# Swapping side chains on a minibinder for TdiR

The target was the transcriptional regulatory protein TdiR from Hyphomicrobiales.

Target sequence: MKPSNIRAADPQTPIVYIVDDDISMRESLVDLLRSMSIDALAFESTEAFLENAGAGAGCILLDVRLPDLDGLELQQKLNASGNSMPIIFMTGYGDIPMTVRAMKAGASDFLTKPFDPSEILKAVNVALQRDSELRMEKGRHEEHTRLYQSLTPREREVMKLVVGGMMNKQIAHELGISEITVKMHRGSVMRKMDVRSLADLVRLGEALGLGKPA

Starting minibinder: MLSFEEVIDAAREAERELIYEFAEKGEEITNEEFSRLQKRKHAERLGISEEELIETYQRFYRDLKKRGDPAVKRLLEFLRYAGDEELYESFQQ

Predicted structure:
Amino acid sequence: MKPSNIRAADPQTPIVYIVDDDISMRESLVDLLRSMSIDALAFESTEAFLENAGAGAGCILLDVRLPDLDGLELQQKLNASGNSMPIIFMTGYGDIPMTVRAMKAGASDFLTKPFDPSEILKAVNVALQRDSELRMEKGRHEEHTRLYQSLTPREREVMKLVVGGMMNKQIAHELGISEITVKMHRGSVMRKMDVRSLADLVRLGEALGLGKPA
Amino acid sequence: MLSFEEVIDAAREAERELIYEFAEKGEEITNEEFSRLQKRKHAERLGISEEELIETYQRFYRDLKKRGDPAVKRLLEFLRYAGDEELYESFQQ
Repeated sequence: MKPSNIRAADPQTPIVYIVDDDISMRESLVDLLRSMSIDALAFESTEAFLENAGAGAGCILLDVRLPDLDGLELQQKLNASGNSMPIIFMTGYGDIPMTVRAMKAGASDFLTKPFDPSEILKAVNVALQRDSELRMEKGRHEEHTRLYQSLTPREREVMKLVVGGMMNKQIAHELGISEITVKMHRGSVMRKMDVRSLADLVRLGEALGLGKPA
Repeated sequence: MLSFEEVIDAAREAERELIYEFAEKGEEITNEEFSRLQKRKHAERLGISEEELIETYQRFYRDLKKRGDPAVKRLLEFLRYAGDEELYESFQQ
């Protein structure tokens, strides 16, 4: 155990996870990343990674060839679980067909041996920026979903019709209520959904899938 | 005159371009077919023939070896894994 040399993880601070069964490679990569003040955790196998890695921000440097679950299989497992953490494959001689398949399957990048330290750092920085962007987008969507769920049933009906393009008079007719009541509900919806304009409400509703059946 | 770094950078860029191209098109490729395409694209990016590229590697090896320059290890690793495995083996004899 190496507790005194590992900084406690801040959920906002990204971690680069290294999955490689070669101890020399793991140590070299950790040393490189930490020399640039980038937090890193290394694992000798995909099983160790799956059991111990957190759900926080980061990216994965993943050896294509591993003795237990190979890198493509780990990629598929992460995709199936909804984990969008970017993967950078580490590849060597004889791995071109696997590298092409990994990139086709949505890997962020690959690095070929022998490693150039500047290429490693560049790929990692790009991947961490992409992870940050994806997490911000997901967080916004989840917040909007939560706000929508806080609406009353009547407010949800009004919002769906607004996003569907109906004007207040049409909504009033559809729901059997007055236009004044529709305006009250629209105002409440805008306040609760934390939007400043009707255009923003419509955009938010479309992003949530409202106003159009599957 | 081409420098070692210029040759290495062009080789890696040729490799990256081809891998992204095959991944985007969804086409599979063998290691042997890829190696041929990569060598051709590498030489093309440098503005020289494939024969001139081999001569360039031979010059790098002679110069680095003569000077006792530790970069010879880096050249050999590159040739073995990315550049020209046959040439790498010829330097080992």

Every structure and outcome here was computed rather than measured, with each effect resting on a prediction of the interface.

## Step 1: E15D + Y81R

We began with E15D + Y81R in the binder, and predicted affinity was essentially unchanged. The shorter D15, in helix 1, lost glutamate's hydrogen bond to target T112, while position 81, in helix 4, traded target Y93 for T112. Binder R80 picked up Y93, so gains may have offset losses. The starting design remained the current lead.

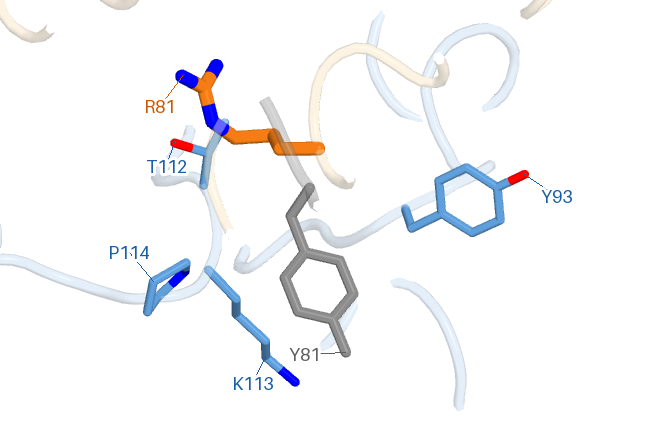
Y81R is shown near target Y93 and T112, with the old side chain gray, the new one orange and target residues blue. In every panel, a dashed line is a polar contact in that particular model; the text follows the consensus of the predictions, so the two can differ.

## Step 2: I19T + A23L

I19T + A23L was predicted to weaken binding sharply. In helix 1, I19 had rested against target T99, V100 and F110, and A23 against M103 and K104. The variant could not be placed reliably, so we can only suspect that threonine was too polar for this greasy patch, or leucine too bulky. Neither swap was kept.

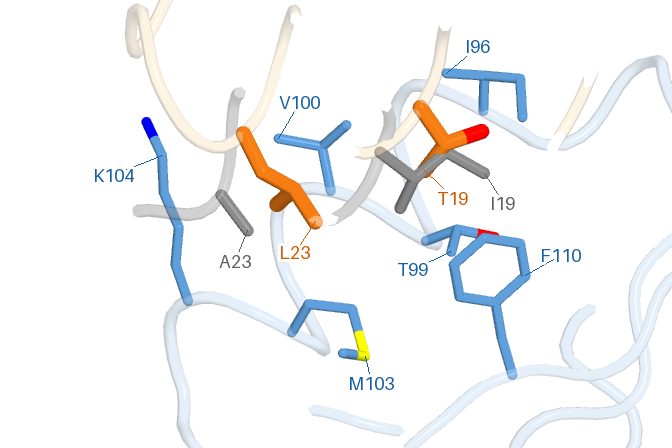
I19T + A23L is shown with target V100, M103, K104 and F110.

## Step 3: F22M + N31G

With F22M + N31G, the design scored far below the current lead and was dropped. Methionine preserved phenylalanine's contact with target V100. But N31, in helix 2, had hydrogen-bonded to the backbone of target G94 and I96, and glycine made no lasting contact. Removing that side chain, and perhaps loosening the helix, is the likelier cause.

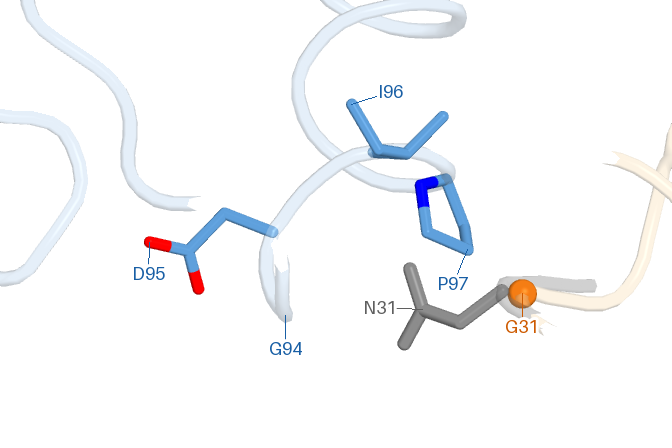
N31G is shown beside target G94, I96 and P97.

## Step 4: R74W + Y81N

For R74W + Y81N, the predicted effect was positive, and this became the current lead. R74 had made no consistent target contact, whereas tryptophan settled against target P114, as did binder F78. Aromatic rings often pair well with proline. N81 kept tyrosine's contact with target Y93 and added hydrogen bonds to the backbone of Y93 and K113. Either swap, or both, could explain the gain.

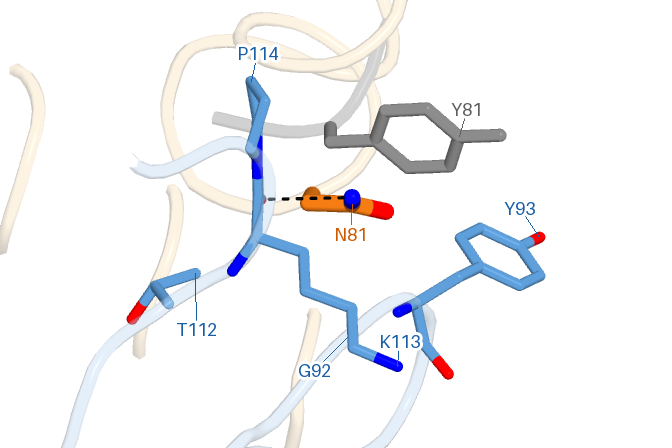
Y81N is shown with target Y93, K113 and P114.

## Step 5: N31M + N81F

Predicted affinity was lower with N31M + N81F, so we kept neither. Methionine spread across target Y93, G94, I96 and P97 but gave up asparagine's hydrogen bonds. F81 still touched target Y93, yet its ring could not bond to the backbone, and binder E85 also lost hold of Y93. Apparently the added nonpolar contact did not cover these losses.

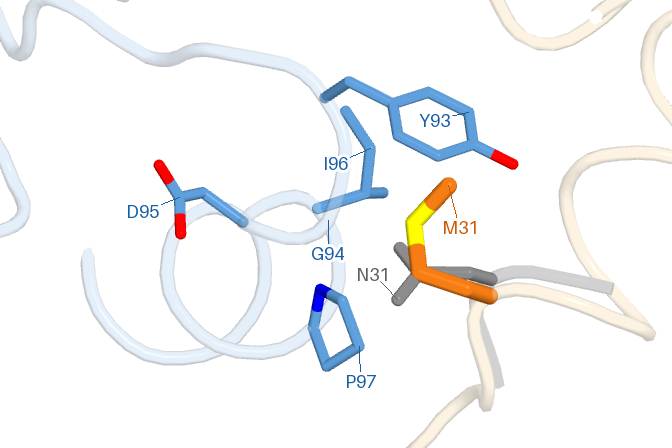
N31M is shown against target Y93, G94, I96 and P97.

## Step 6: N31W + F34Y

N31W + F34Y scored above the current lead and replaced it. Tryptophan also gave up N31's hydrogen bonds, and covered the same four target residues as methionine had, this time with N81 intact. Y34, further along helix 2, kept phenylalanine's contact with target I96. A broad, rigid ring plausibly suits this surface, though the two swaps were not separated.

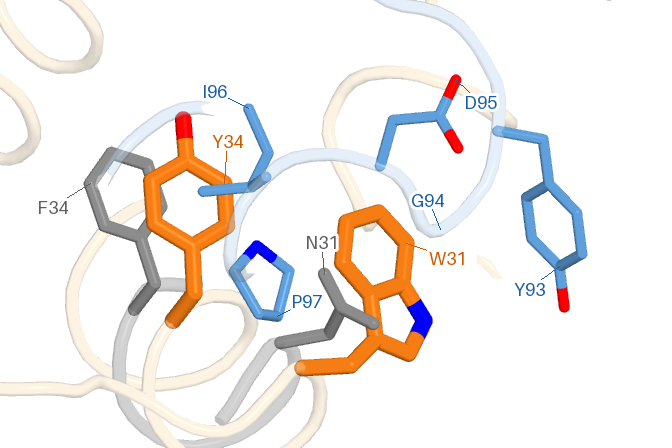
N31W + F34Y is shown with target Y93, G94, I96 and P97.

## Step 7: E15K + Y20W

The predicted effect of E15K + Y20W was strongly negative, and the current lead stood. K15 still hydrogen-bonded to target T112 but no longer lay against F110. W20 retained target M103 while losing F110 and the hydrogen bond that tyrosine's hydroxyl had made to D109. Binder R12 also left the target backbone, suggesting that helix 1 fitted less well along the target's strand.

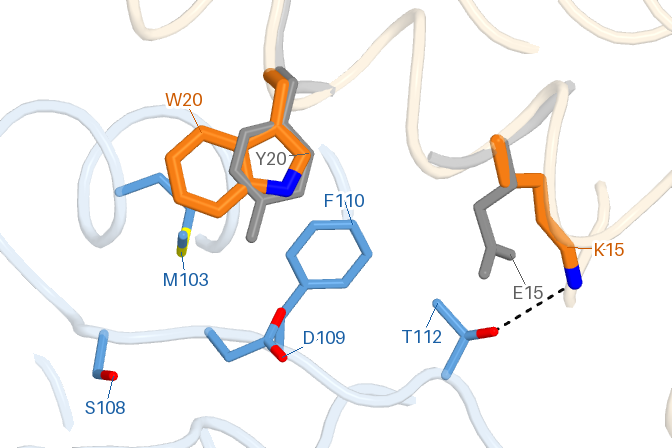
E15K + Y20W is shown with target M103, D109, F110 and T112.

## Step 8: I29F + Y34L

I29F + Y34L gave much lower predicted affinity and was discarded. I29, in a binder loop, had touched target V100, and Y34 had touched I96. Both replacements were hydrophobic, so shape may have been the problem, but with no trustworthy placement of the variant, there were no new contacts to explain it.

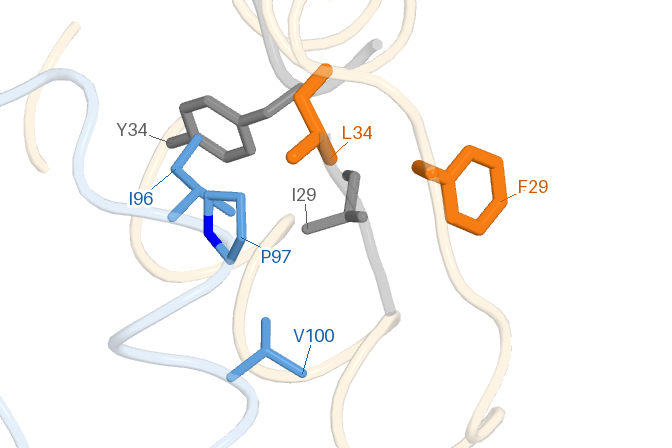
I29F + Y34L is shown near target I96, P97 and V100.

## Step 9: I19L + W31L

The pair I19L + W31L was predicted to weaken binding and was not kept. L19 held isoleucine's contacts and added target T99. L31 formed a backbone hydrogen bond to target Y93 but lost tryptophan's contact with I96. Binder E15, F22 and R80 each lost a contact too, so the leucines may have subtly altered the wider fit.

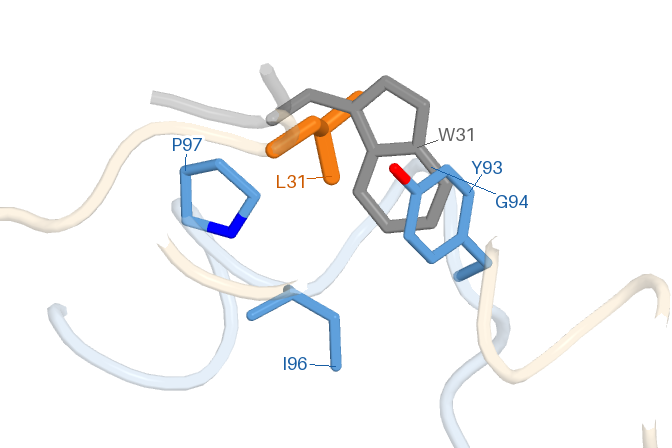
W31L is shown with target Y93, G94, I96 and P97.

## Step 10: E77Q + E85L

The design carrying E77Q + E85L scored below the current lead, which stayed. Q77 touched target P114 just as glutamate had. L85, in helix 5, remained against target Y93 but could not make E85's hydrogen bond, and binder W31 slipped off target P97. These losses may have contributed.

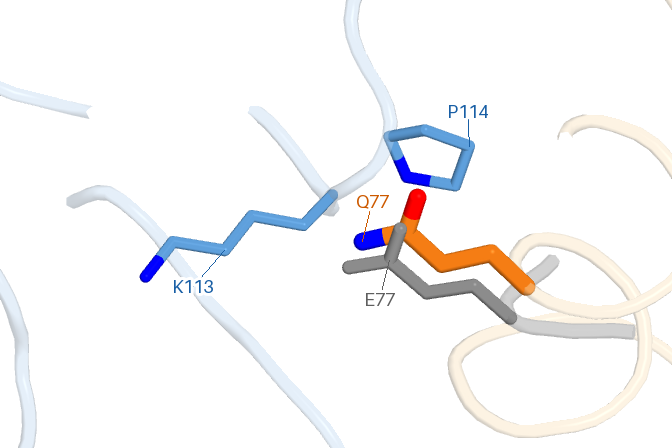
E77Q is shown next to target K113 and P114.

## Step 11: E15R + R16L

E15R + R16L had a large negative predicted effect and was set aside. R16 had formed a salt bridge with target D109 and a hydrogen bond to the F110 backbone, while leucine merely leaned on both residues. R15 took over those bonds and also reached target E119, but lost T112, and the binder sat differently. Moving the arginine by one position apparently could not preserve the original fit.

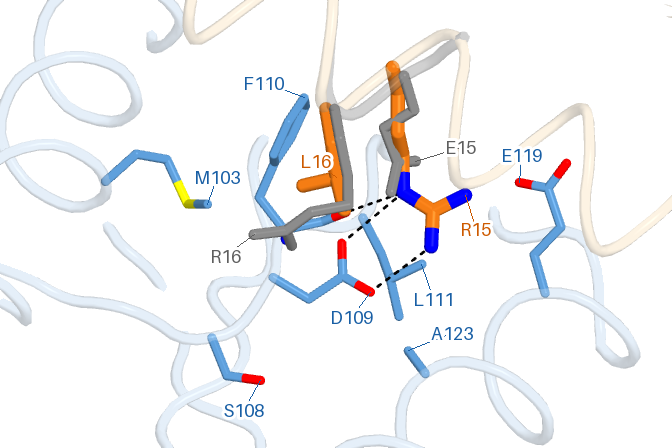
E15R + R16L is shown with target D109, F110 and E119, with the old binder laid onto the new pose.

## Step 12: I29V + N81Y

With I29V + N81Y, predicted affinity was far lower, and we carried neither forward. The shorter V29 only grazed target V100. Restoring tyrosine at 81 kept contact with target Y93 but removed the hydrogen bonds to the Y93 and K113 backbone. As in step 5, a ring seemed a poor substitute for the small amide.

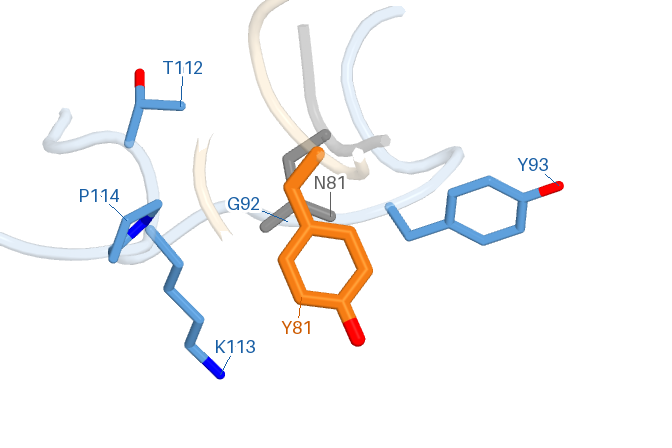
N81Y is shown with target G92, Y93 and K113.

## Step 13: R80N + E85D

R80N + E85D scored below the current lead and was dropped. Arginine's long side chain had lain against target Y93, which N80 scarcely reached. D85 kept both of glutamate's interactions with that tyrosine, while binder W31 lost target P97. Reduced reach at position 80 is a plausible cause.

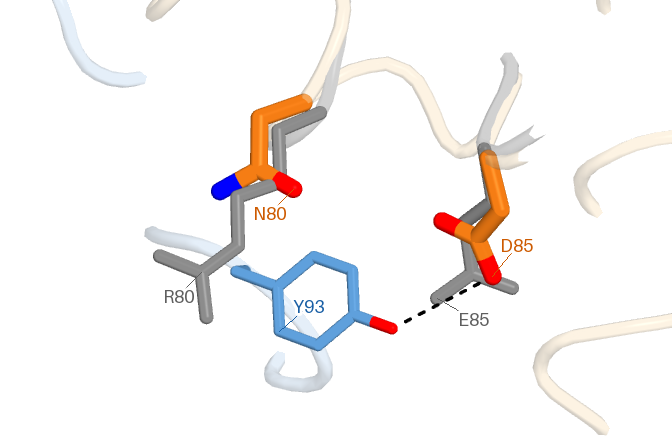
R80N + E85D is shown around target Y93.

## Step 14: I29V + E85W

For I29V + E85W, the predicted effect was negative, leaving the current lead in place. V29 again only brushed the target, and W85, despite its size, lost the hydrogen bond to target Y93 and hardly touched it. The drop was smaller than in step 12, which shared I29V, suggesting that N81Y cost more than E85W.

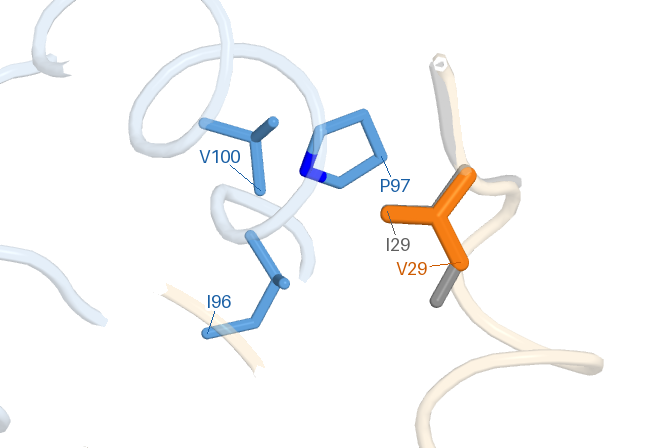
I29V is shown near target I96, P97 and V100.

## Step 15: G26E + F78V

G26E + F78V was predicted to weaken binding greatly and was rejected. E26 kept the backbone hydrogen bond that the loop glycine had made to target K104, without adding a salt bridge. V78 lost phenylalanine's contact with target P114, and binder N81 no longer lay against target G92 and Y93. Losing the ring may have unsettled helix 4, though replacing glycine could also have strained the loop.

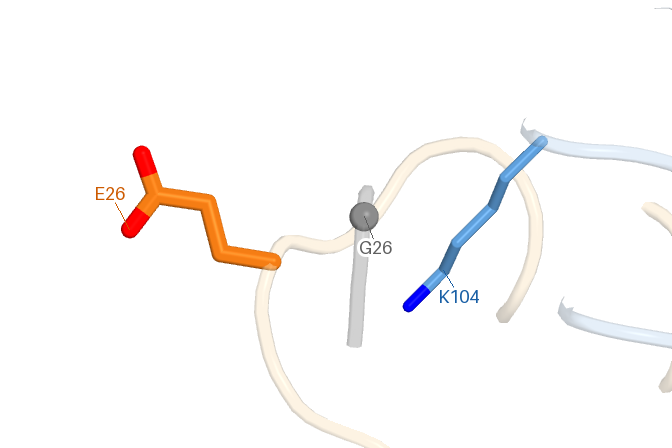
G26E is shown beside target K104.

## Step 16: R80L + N81Q

Predicted affinity was lower for R80L + N81Q, so the current lead stayed. Leucine, like arginine, touched target Y93. Glutamine, one carbon longer than asparagine, hydrogen-bonded to the backbone of target G92 and Y93 instead of Y93 and K113. Bridging those two target loops may matter, although R80L could share the blame.

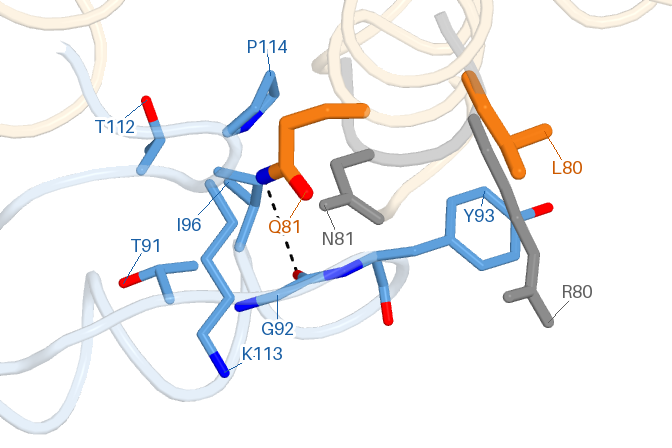
R80L + N81Q is shown with target G92, Y93 and K113.

## What TdiR wants from a binder

The best design came from step 6 and carried N31W + F34Y + R74W + Y81N. It scored far above the start, with a confidently predicted interface.

Final sequence: MLSFEEVIDAAREAERELIYEFAEKGEEITWEEYSRLQKRKHAERLGISEEELIETYQRFYRDLKKRGDPAVKWLLEFLRNAGDEELYESFQQ

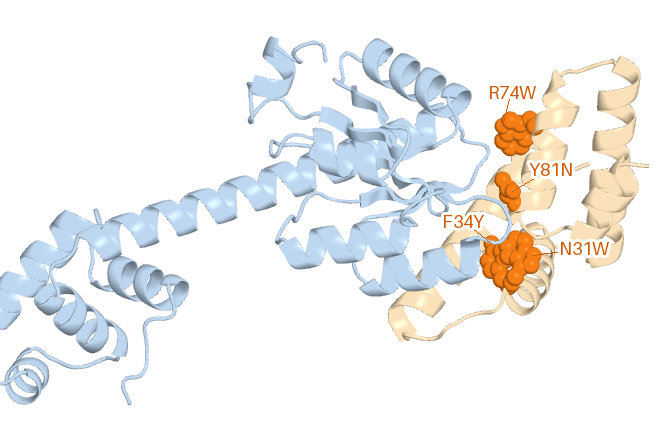
The whole final complex is shown, target pale blue and binder pale orange, with side chains that differ from the start as orange spheres.

Since the swaps came in pairs, preferences at single positions are inferences. Along the target's strand, from D109 to T112, the predictions favor precisely placed polar groups: binder R12 and R16 for backbone hydrogen bonds and salt bridges, Y20 for its hydroxyl, and an acidic residue at 15.

Against the target's nonpolar helix face, from I96 to M103, they favor isoleucine at binder positions 19 and 29, a small residue at 23, and aromatic rings at 22, 31 and 34, with tryptophan at 31.

Around the target's loops, they favor binder W74 and F78 on P114, the long R80 and polar E85 on Y93, and N81 bonding to the backbone of both Y93 and K113.

The predictions argue against a positive charge at binder position 15, losing the arginine at 16, a ring or longer amide at 81, and shrinking the side chains at 29, 31, 78 or 80.